# Mutations in a minibinder directed at an SCP2 domain-containing protein

The surface considered here belongs to an SCP2 domain-containing protein from Thermoanaerobaculum and consists of two short helical stretches joined by a loop. It is largely nonpolar, with a few small polar side chains. The binder is a helical miniprotein of 80 residues. All structures and binding effects described here are computed predictions, not measurements.

Target sequence: MELAKLFSQEGGEALRAAINAQERWQKEAAGWTAALGLVVEQSAGSQALLVKLENGTCQEVRPVAEAELEHADFVLRGSESLWRGILSGQVDPVGAVFMGKLKVARGNVMALSARTGAARLLLETAKGVLEGLA

Starting binder sequence: SEEERRAAAKELKAAIAEFKRMLAKQKEPELIAPLRLIIEFNEKNQGQPIEALIPVKNFREFYREGEEDVAKRKARRAAQ

Co-folded model of the target and the binder:
Amino acid sequence: MELAKLFSQEGGEALRAAINAQERWQKEAAGWTAALGLVVEQSAGSQALLVKLENGTCQEVRPVAEAELEHADFVLRGSESLWRGILSGQVDPVGAVFMGKLKVARGNVMALSARTGAARLLLETAKGVLEGLA
Amino acid sequence: SEEERRAAAKELKAAIAEFKRMLAKQKEPELIAPLRLIIEFNEKNQGQPIEALIPVKNFREFYREGEEDVAKRKARRAAQ
């Protein structure tokens, strides 16, 4: 499945490199220091990706056990089908949060909404990475 | 039912008006952005009002939490 390619060591490094290469990222993520967790719910557990940002630079993206997200600033949690919709561009992640489909399991929704541009760009870039790994 | 849809549409229109009044008075950047987002979302979904009230309910809960957080930070800054 395509998500497993992104939720891997290789997929994580590709995303880290690609997002830092985006000119828009410098503006959207300016000054942002945060640890983000992306969690995909599955029938037999979950897959999780840790994204570490330091002063607007994406320092690390790697697969983790969900327990490693205990200290993340924000955790976005959703079903596998929801994440496929988001990463295909069919589902707007902001709308998904408002509908209660994509859960902000950790962190303040209002604080994350201030970084909507950066969050969307990260997910758009992840879509491009998945398409490149095909 | 059609009656449920009409009631939901009326409620959604009232919510949009409420959020617009809140936005007009809001000065905290952290609370301005989400108000704009929910207003835009609600206006686009007026053709499906029953489903569109789900985000309205969720947003009210999130917004209350955000107001409390802002108030706490302001109190700390004022005390310094």
């Amino acid at each position: 499945m395509e998500l497993a390619k992104l939720f891997s060591q290789e997929g994580g490094e590709a995303l880290r490199a690609a997002i830092n290469a985006q000119e828009r990222w410098q503006k959207e993520a300016a000054g942002w220091t945060a640890a983000l967790g992306l969690v995909v719910e599955q029938s037999a557990g979950s897959q999780a990706l840790l994204v570490k940002l330091e002063n607007g630079t994406c320092q690390e993206v790697r697969p983790v056990a969900e327990a490693e997200l205990e200290h993340a600033d924000f955790v976005l949690r959703g079903s596998e089908s929801l994440w496929r919709g988001i990463l295909s561009g069919q589902v707007d992640p902001v709308g998904a949060v408002f509908m209660g489909k994509l859960k902000v399991a950790r962190g303040n929704v209002m604080a994350l909404s201030a970084r909507t541009g950066a969050a969307r760009l990260l997910l758009e870039t992840a879509k491009g990475v998945l398409e490149g790994l095909a | 039912s059609e009656e449920e849809r009409r009631a939901a549409a009326k409620e959604l229109k009232a919510a949009i008006a409420e959020f617009k009044r809140m936005l007009a008075k809001q000065k905290e950047p952290e609370l301005i952005a989400p108000l704009r987002l929910i207003i835009e979302f609600n206006e686009k979904n007026q053709g499906q009002p029953i489903e569109a009230l789900i985000p309205v309910k969720n947003f009210r809960e999130f917004y209350r939490e955000g107001e409390e957080d802002v108030a706490k930070r302001k109190a700390r800054r004022a005390a310094q």

On the target, the first stretch carries V94, G95, V97, F98 and M99, the loop G100 and N108, and the second stretch V109, M110, A111, S113, A114 and T116. All mutations are in the binder, and each variant is built on and compared with the reference, the best design up to that point. The first reference is the starting design, which cannot be placed on the target with confidence.

## K72A

K72, in binder helix 3, has no assignable contacts, and alanine removes its long, positively charged side chain. The variant is predicted to bind the target about as well as the reference. Its placement remains uncertain, and the mutation is not kept.

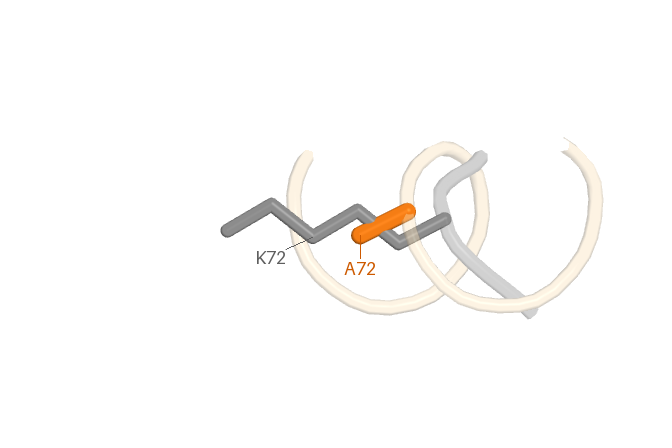
K72A, with no target residue near enough to draw; close-ups show the old side chain in gray, the new one in orange and target residues in blue. Here and below, any dashes link polar atoms that lie close in one sampled model; the text follows the consensus of the predictions, so the two can differ.

## I38R+F59Q

Binder I38 in helix 2 and F59 in helix 3, both hydrophobic and without known partners, become a charged and a polar residue. The computed result is a loss in affinity, and the pair is dropped. No reliable pose emerges. Removing nonpolar surface may be costly, but the two effects cannot be separated.

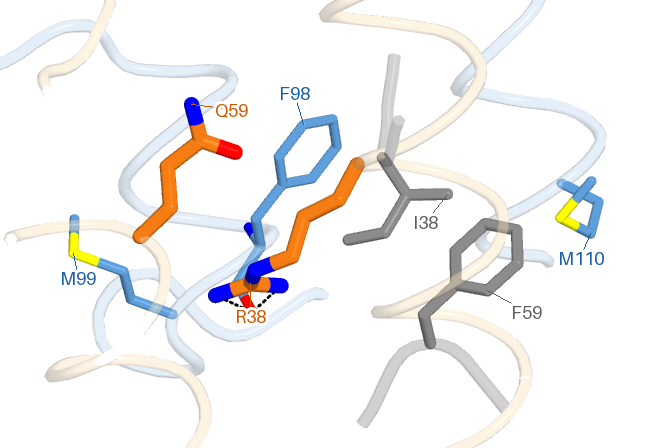
I38R+F59Q with target F98, M99 and M110.

## L37A

Binder L37 lies in helix 2, its contacts undefined, and alanine cuts it back to a methyl group. In the reference, this mutation appears unfavorable to predicted binding and is not adopted. The pose stays unresolved, so a need for hydrophobic bulk here is only an inference.

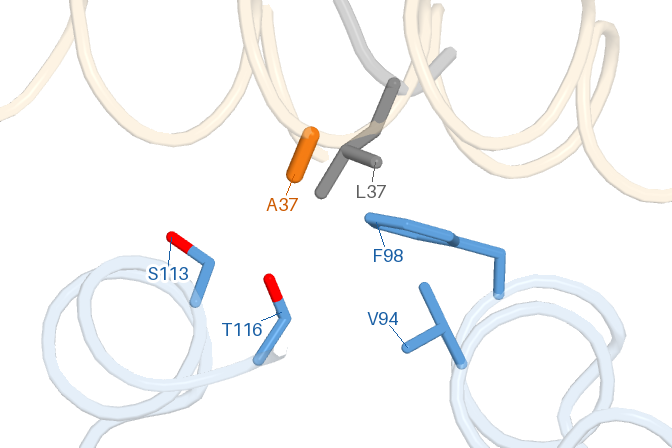
L37A with target V94, F98, S113 and T116.

## D69E

Binder D69, in helix 3, has no established partner, and glutamate extends its acidic side chain by one carbon. Modelled binding matches that of the reference, which stays in place. E69 grazes target N108, apparently to no benefit.

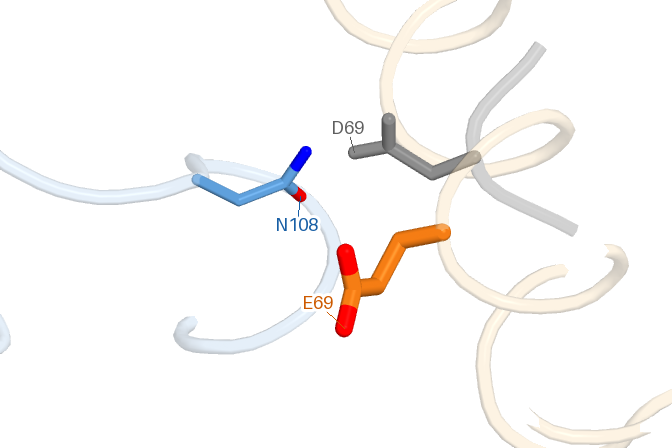
D69E with target N108.

## L37V

Binder L37, still without defined contacts, is replaced by the shorter, branched valine. The prediction is essentially no change in affinity, and leucine stays. Although the pose remains uncertain, the contrast with alanine suggests that valine preserves enough nonpolar bulk.

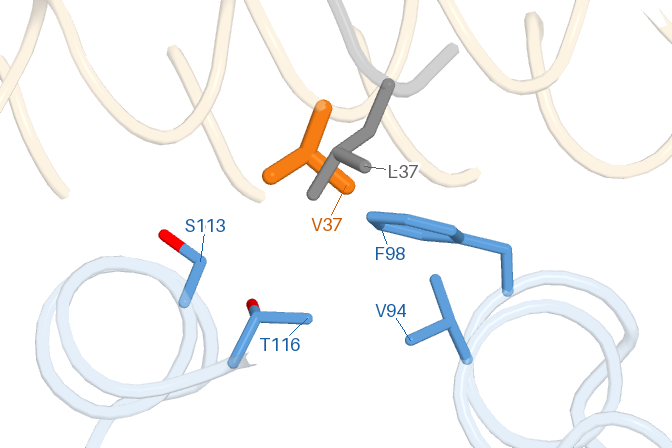
L37V with target V94, F98, S113 and T116.

## P55R

Binder P55, in helix 3, has no contacts that can be assigned, and arginine replaces its compact ring with a long cationic chain. The mutation is predicted to be unfavorable to binding and is discarded. A large charged residue may fit poorly here, though there is no dependable pose to show why.

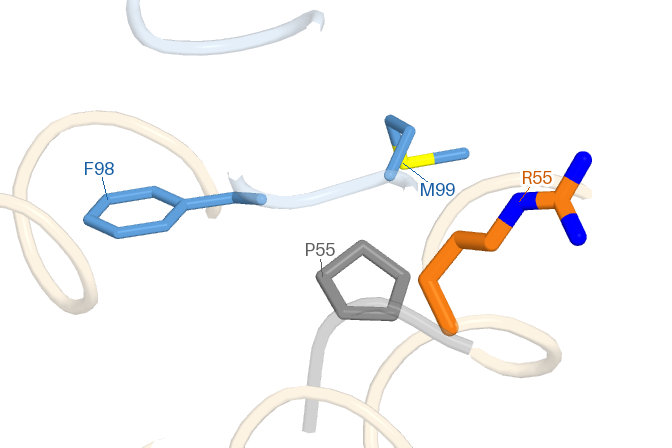
P55R with target F98 and M99.

## P34G

Binder P34 sits in helix 2, with no known target contact, and glycine removes its ring altogether. The variant is predicted to be a far better binder and becomes the reference.

The binder now has a defined position, with G34 lightly touching target M110 and S113. Glycine offers almost no surface of its own, so the gain probably comes from letting helix 2 approach closely enough for neighboring side chains to engage. Relief of proline's backbone constraint may also contribute.

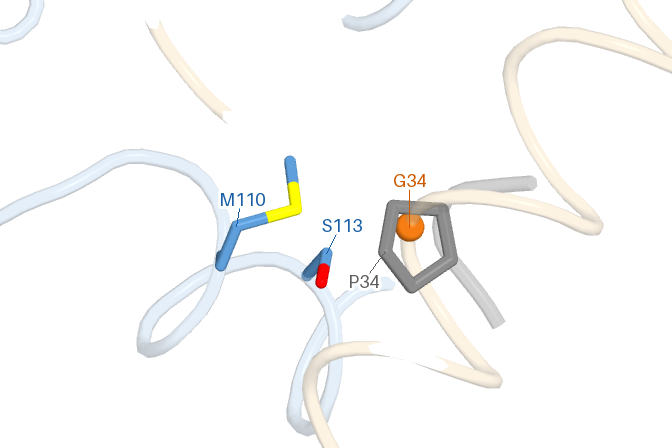
P34G with target M110 and S113.

## F59E+G66F

Both positions are in binder helix 3. F59 rests against target F98 and M110, while G66 just reaches N108 and M110. The calculation gives a large loss in affinity, and the pair is rejected.

The binder can no longer be placed reliably. Glutamate would bring a charge into a hydrophobic contact, and phenylalanine would add bulk where glycine already meets the target. Either could account for the result.

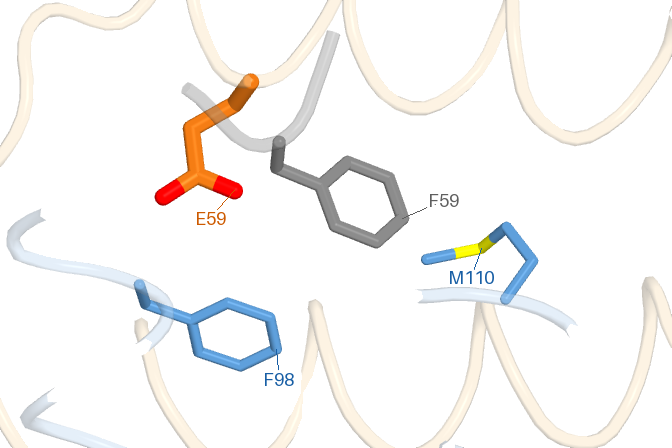
F59E with target F98 and M110, the variant overlaid on the earlier design's pose.

## F41A+F59M

Binder F41, in helix 2, covers target G95 and F98, and binder F59 contacts F98 and M110. Replacing both rings appears strongly unfavorable to predicted binding, so the reference stands.

A41 retains only F98, which M59 merely brushes. Binder E30, L31 and A33 lose their contacts with target A111, M110 and S113, respectively. Binder I54 gains F98, and E40 forms a salt bridge with target R120, although binder K44 also brings a like charge near that arginine. The binder seems to shift when the two aromatic supports are removed, but their separate contributions are unknown.

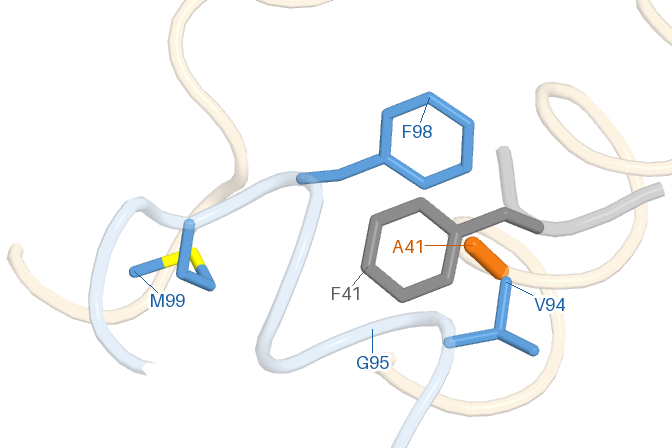
F41A with target V94, G95, F98 and M99.

## A33T+D69Q

Binder A33, in helix 2, lies against target S113, and binder D69 now hydrogen-bonds to target N108. The variant is predicted to bind as well as the reference and is not carried forward. T33 still meets S113, while Q69 touches N108 without the hydrogen bond. Unless the two effects cancel, that bond contributes little, consistent with the tolerance of glutamate at 69.

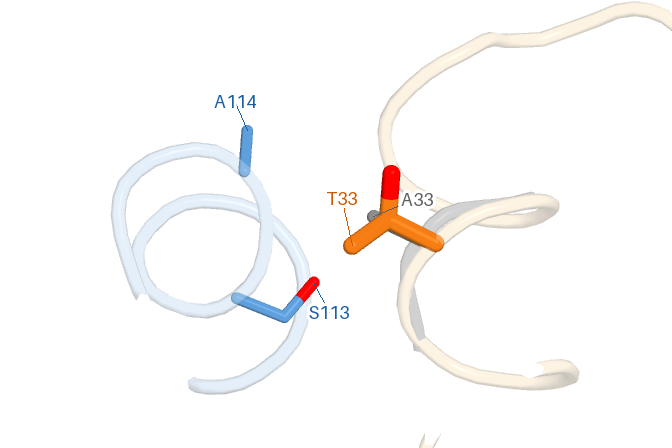
A33T with target S113 and A114.

## F62W

Binder F62, in helix 3, sits against target V97, F98 and V109, and tryptophan enlarges its ring system. Computed affinity is about unchanged, and the mutation is not kept.

W62 has the same partners. Binder F41 gains target M99, while I54 loses M99 and F59 loses F98. The larger ring seems to be accommodated by redistributing contacts, with no net advantage.

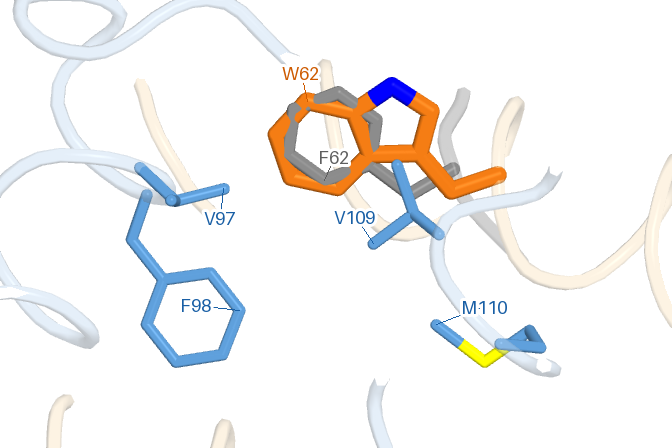
F62W with target V97, F98, V109 and M110.

## E51K

Binder E51, in helix 3, has only a glancing contact with target M99, and lysine reverses its charge. The mutation appears inconsequential for predicted binding and is left out. K51 makes the same marginal contact, suggesting a peripheral position where the sign of the charge matters little.

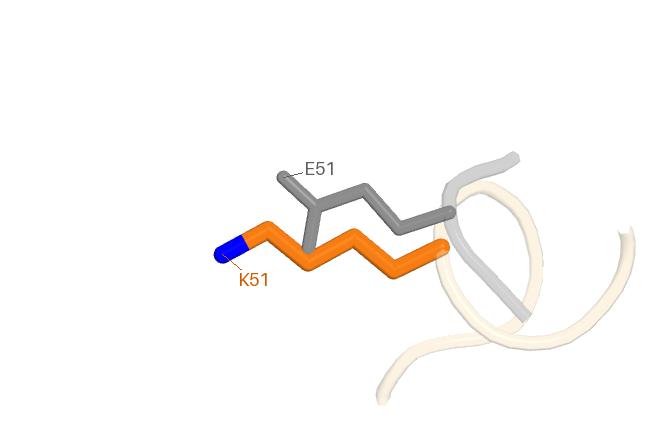
E51K, with no target residue near enough to draw.

## E30A+G34A

In binder helix 2, E30 lies against target M110 and A111, and G34 skims M110 and S113. The double alanine variant is predicted to bind far worse than the reference and is rejected.

A30 keeps only M110, and A34 only a faint contact with S113. Binder L37 loses target S113 and P55 loses F98 and M99, while I54 gains F98. A methyl group at 34 may hold the helix away from the target, which would agree with the advantage of glycine over proline. Truncating E30 could also be responsible.

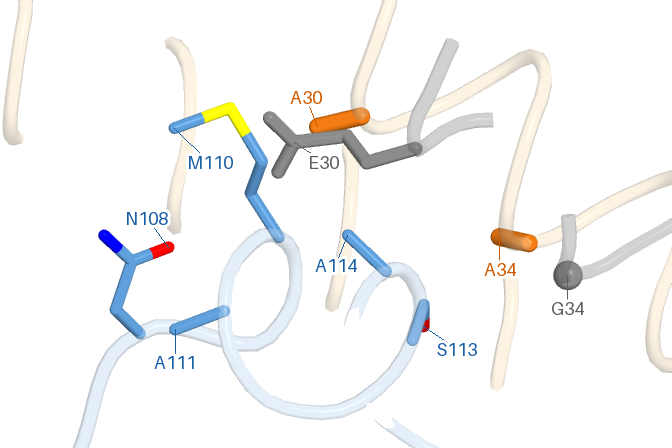
E30A+G34A with target N108, M110, A111, S113 and A114.

## Q48E+F62Y

Binder Q48 lies in a loop and has no persistent target contact, whereas binder F62 meets V97, F98 and V109. The pair yields a predicted gain in affinity, and this variant becomes the reference.

Y62 preserves the ring's contacts and adds a hydrogen bond to the backbone of target V97. Binder Y63 also reaches target M110, while E48 remains without a steady partner. The new hydroxyl is a plausible source of the gain, since the extra bulk of tryptophan brought none, but a contribution from Q48E cannot be excluded.

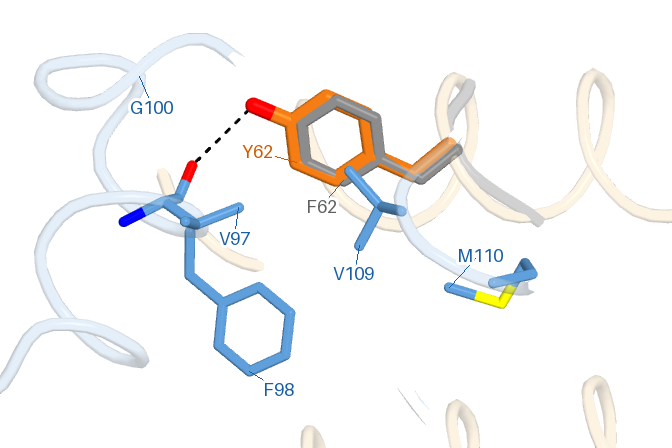
F62Y with target V97, F98, G100, V109 and M110.

## P55A

Binder P55 now contacts target F98 and M99, and alanine replaces its ring with a methyl group. The mutation is predicted to favor binding and is carried into the reference.

A55 retains F98 but not M99. Binder F41 picks up M99, and Y63 loses M110. Alanine may regularize helix 3 by restoring a backbone NH while staying small enough to fit against F98. Arginine also restores that NH but fared worse in the starting design, which suggests that size or charge matters too.

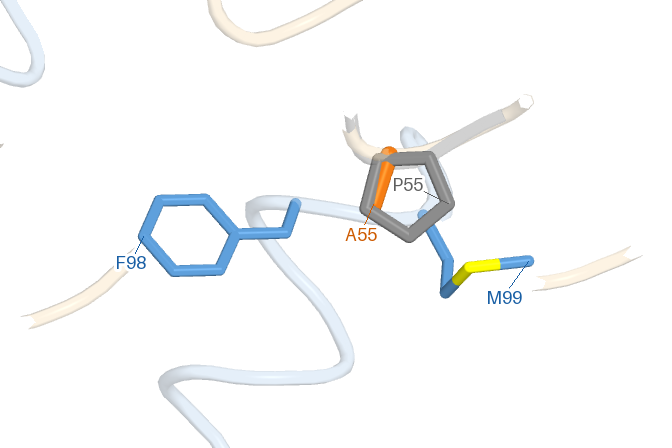
P55A with target F98 and M99.

## N58I

Binder N58, in helix 3, hydrogen-bonds to the backbone of target F98, and isoleucine is a nonpolar replacement of similar size. The variant is a worse predicted binder than the reference, so asparagine stays.

I58 contacts F98 and M99 but cannot form the side-chain hydrogen bond. Binder Y62 also loses its bond to the V97 backbone and its contact with F98. The added hydrophobic contact apparently does not compensate for leaving these backbone groups without their binder partners.

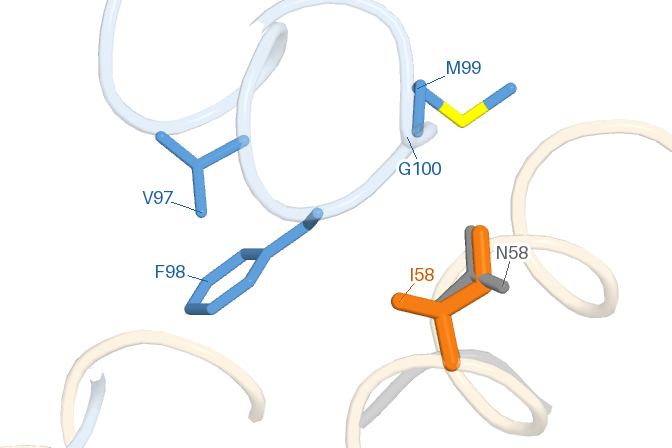
N58I with target V97, F98, M99 and G100.

## The resulting design and the target's preferences

The best design overall carries P34G+Q48E+P55A+F62Y. It is predicted to bind far better than the starting design, with a confidently modelled interface.

Final binder sequence: SEEERRAAAKELKAAIAEFKRMLAKQKEPELIAGLRLIIEFNEKNQGEPIEALIAVKNFREYYREGEEDVAKRKARRAAQ

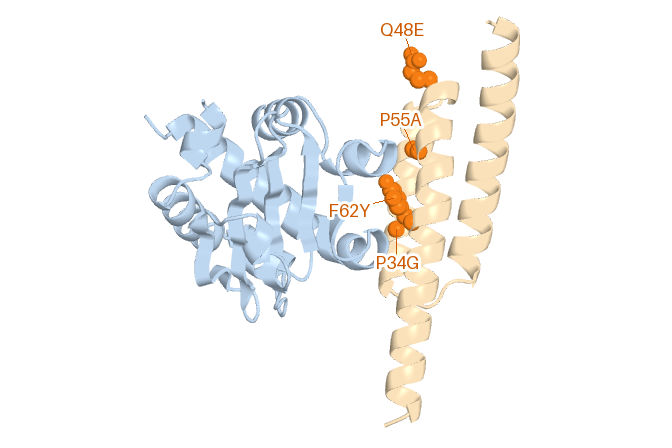
The final complex, with the target in pale blue, the binder in pale orange and side chains that differ from the start as orange spheres.

The predictions favor a hydrophobic cluster around target F98, supplied by binder L37, I38, F41, A55, F59 and Y62, with F41 and I54 covering M99. Position 37 appears to need more nonpolar bulk than alanine offers. Aromatic residues are the safer choice at 41 and 59, although they were replaced only in double mutants.

At the second target stretch, binder E30, L31 and A33 meet M110, A111 and S113, and glycine is favored at neighboring position 34. Alanine is preferred to proline at 55. Side chains that hydrogen-bond to the target backbone are favored at 58 and probably at 62, as asparagine and tyrosine do with F98 and V97. Positions 51, 69 and 72 tolerate the substitutions tried.

The predictions argue against proline or possibly any side chain at 34, arginine at 55, polar or charged replacements within the hydrophobic cluster, and trading the hydrogen bond at 58 for more nonpolar contact.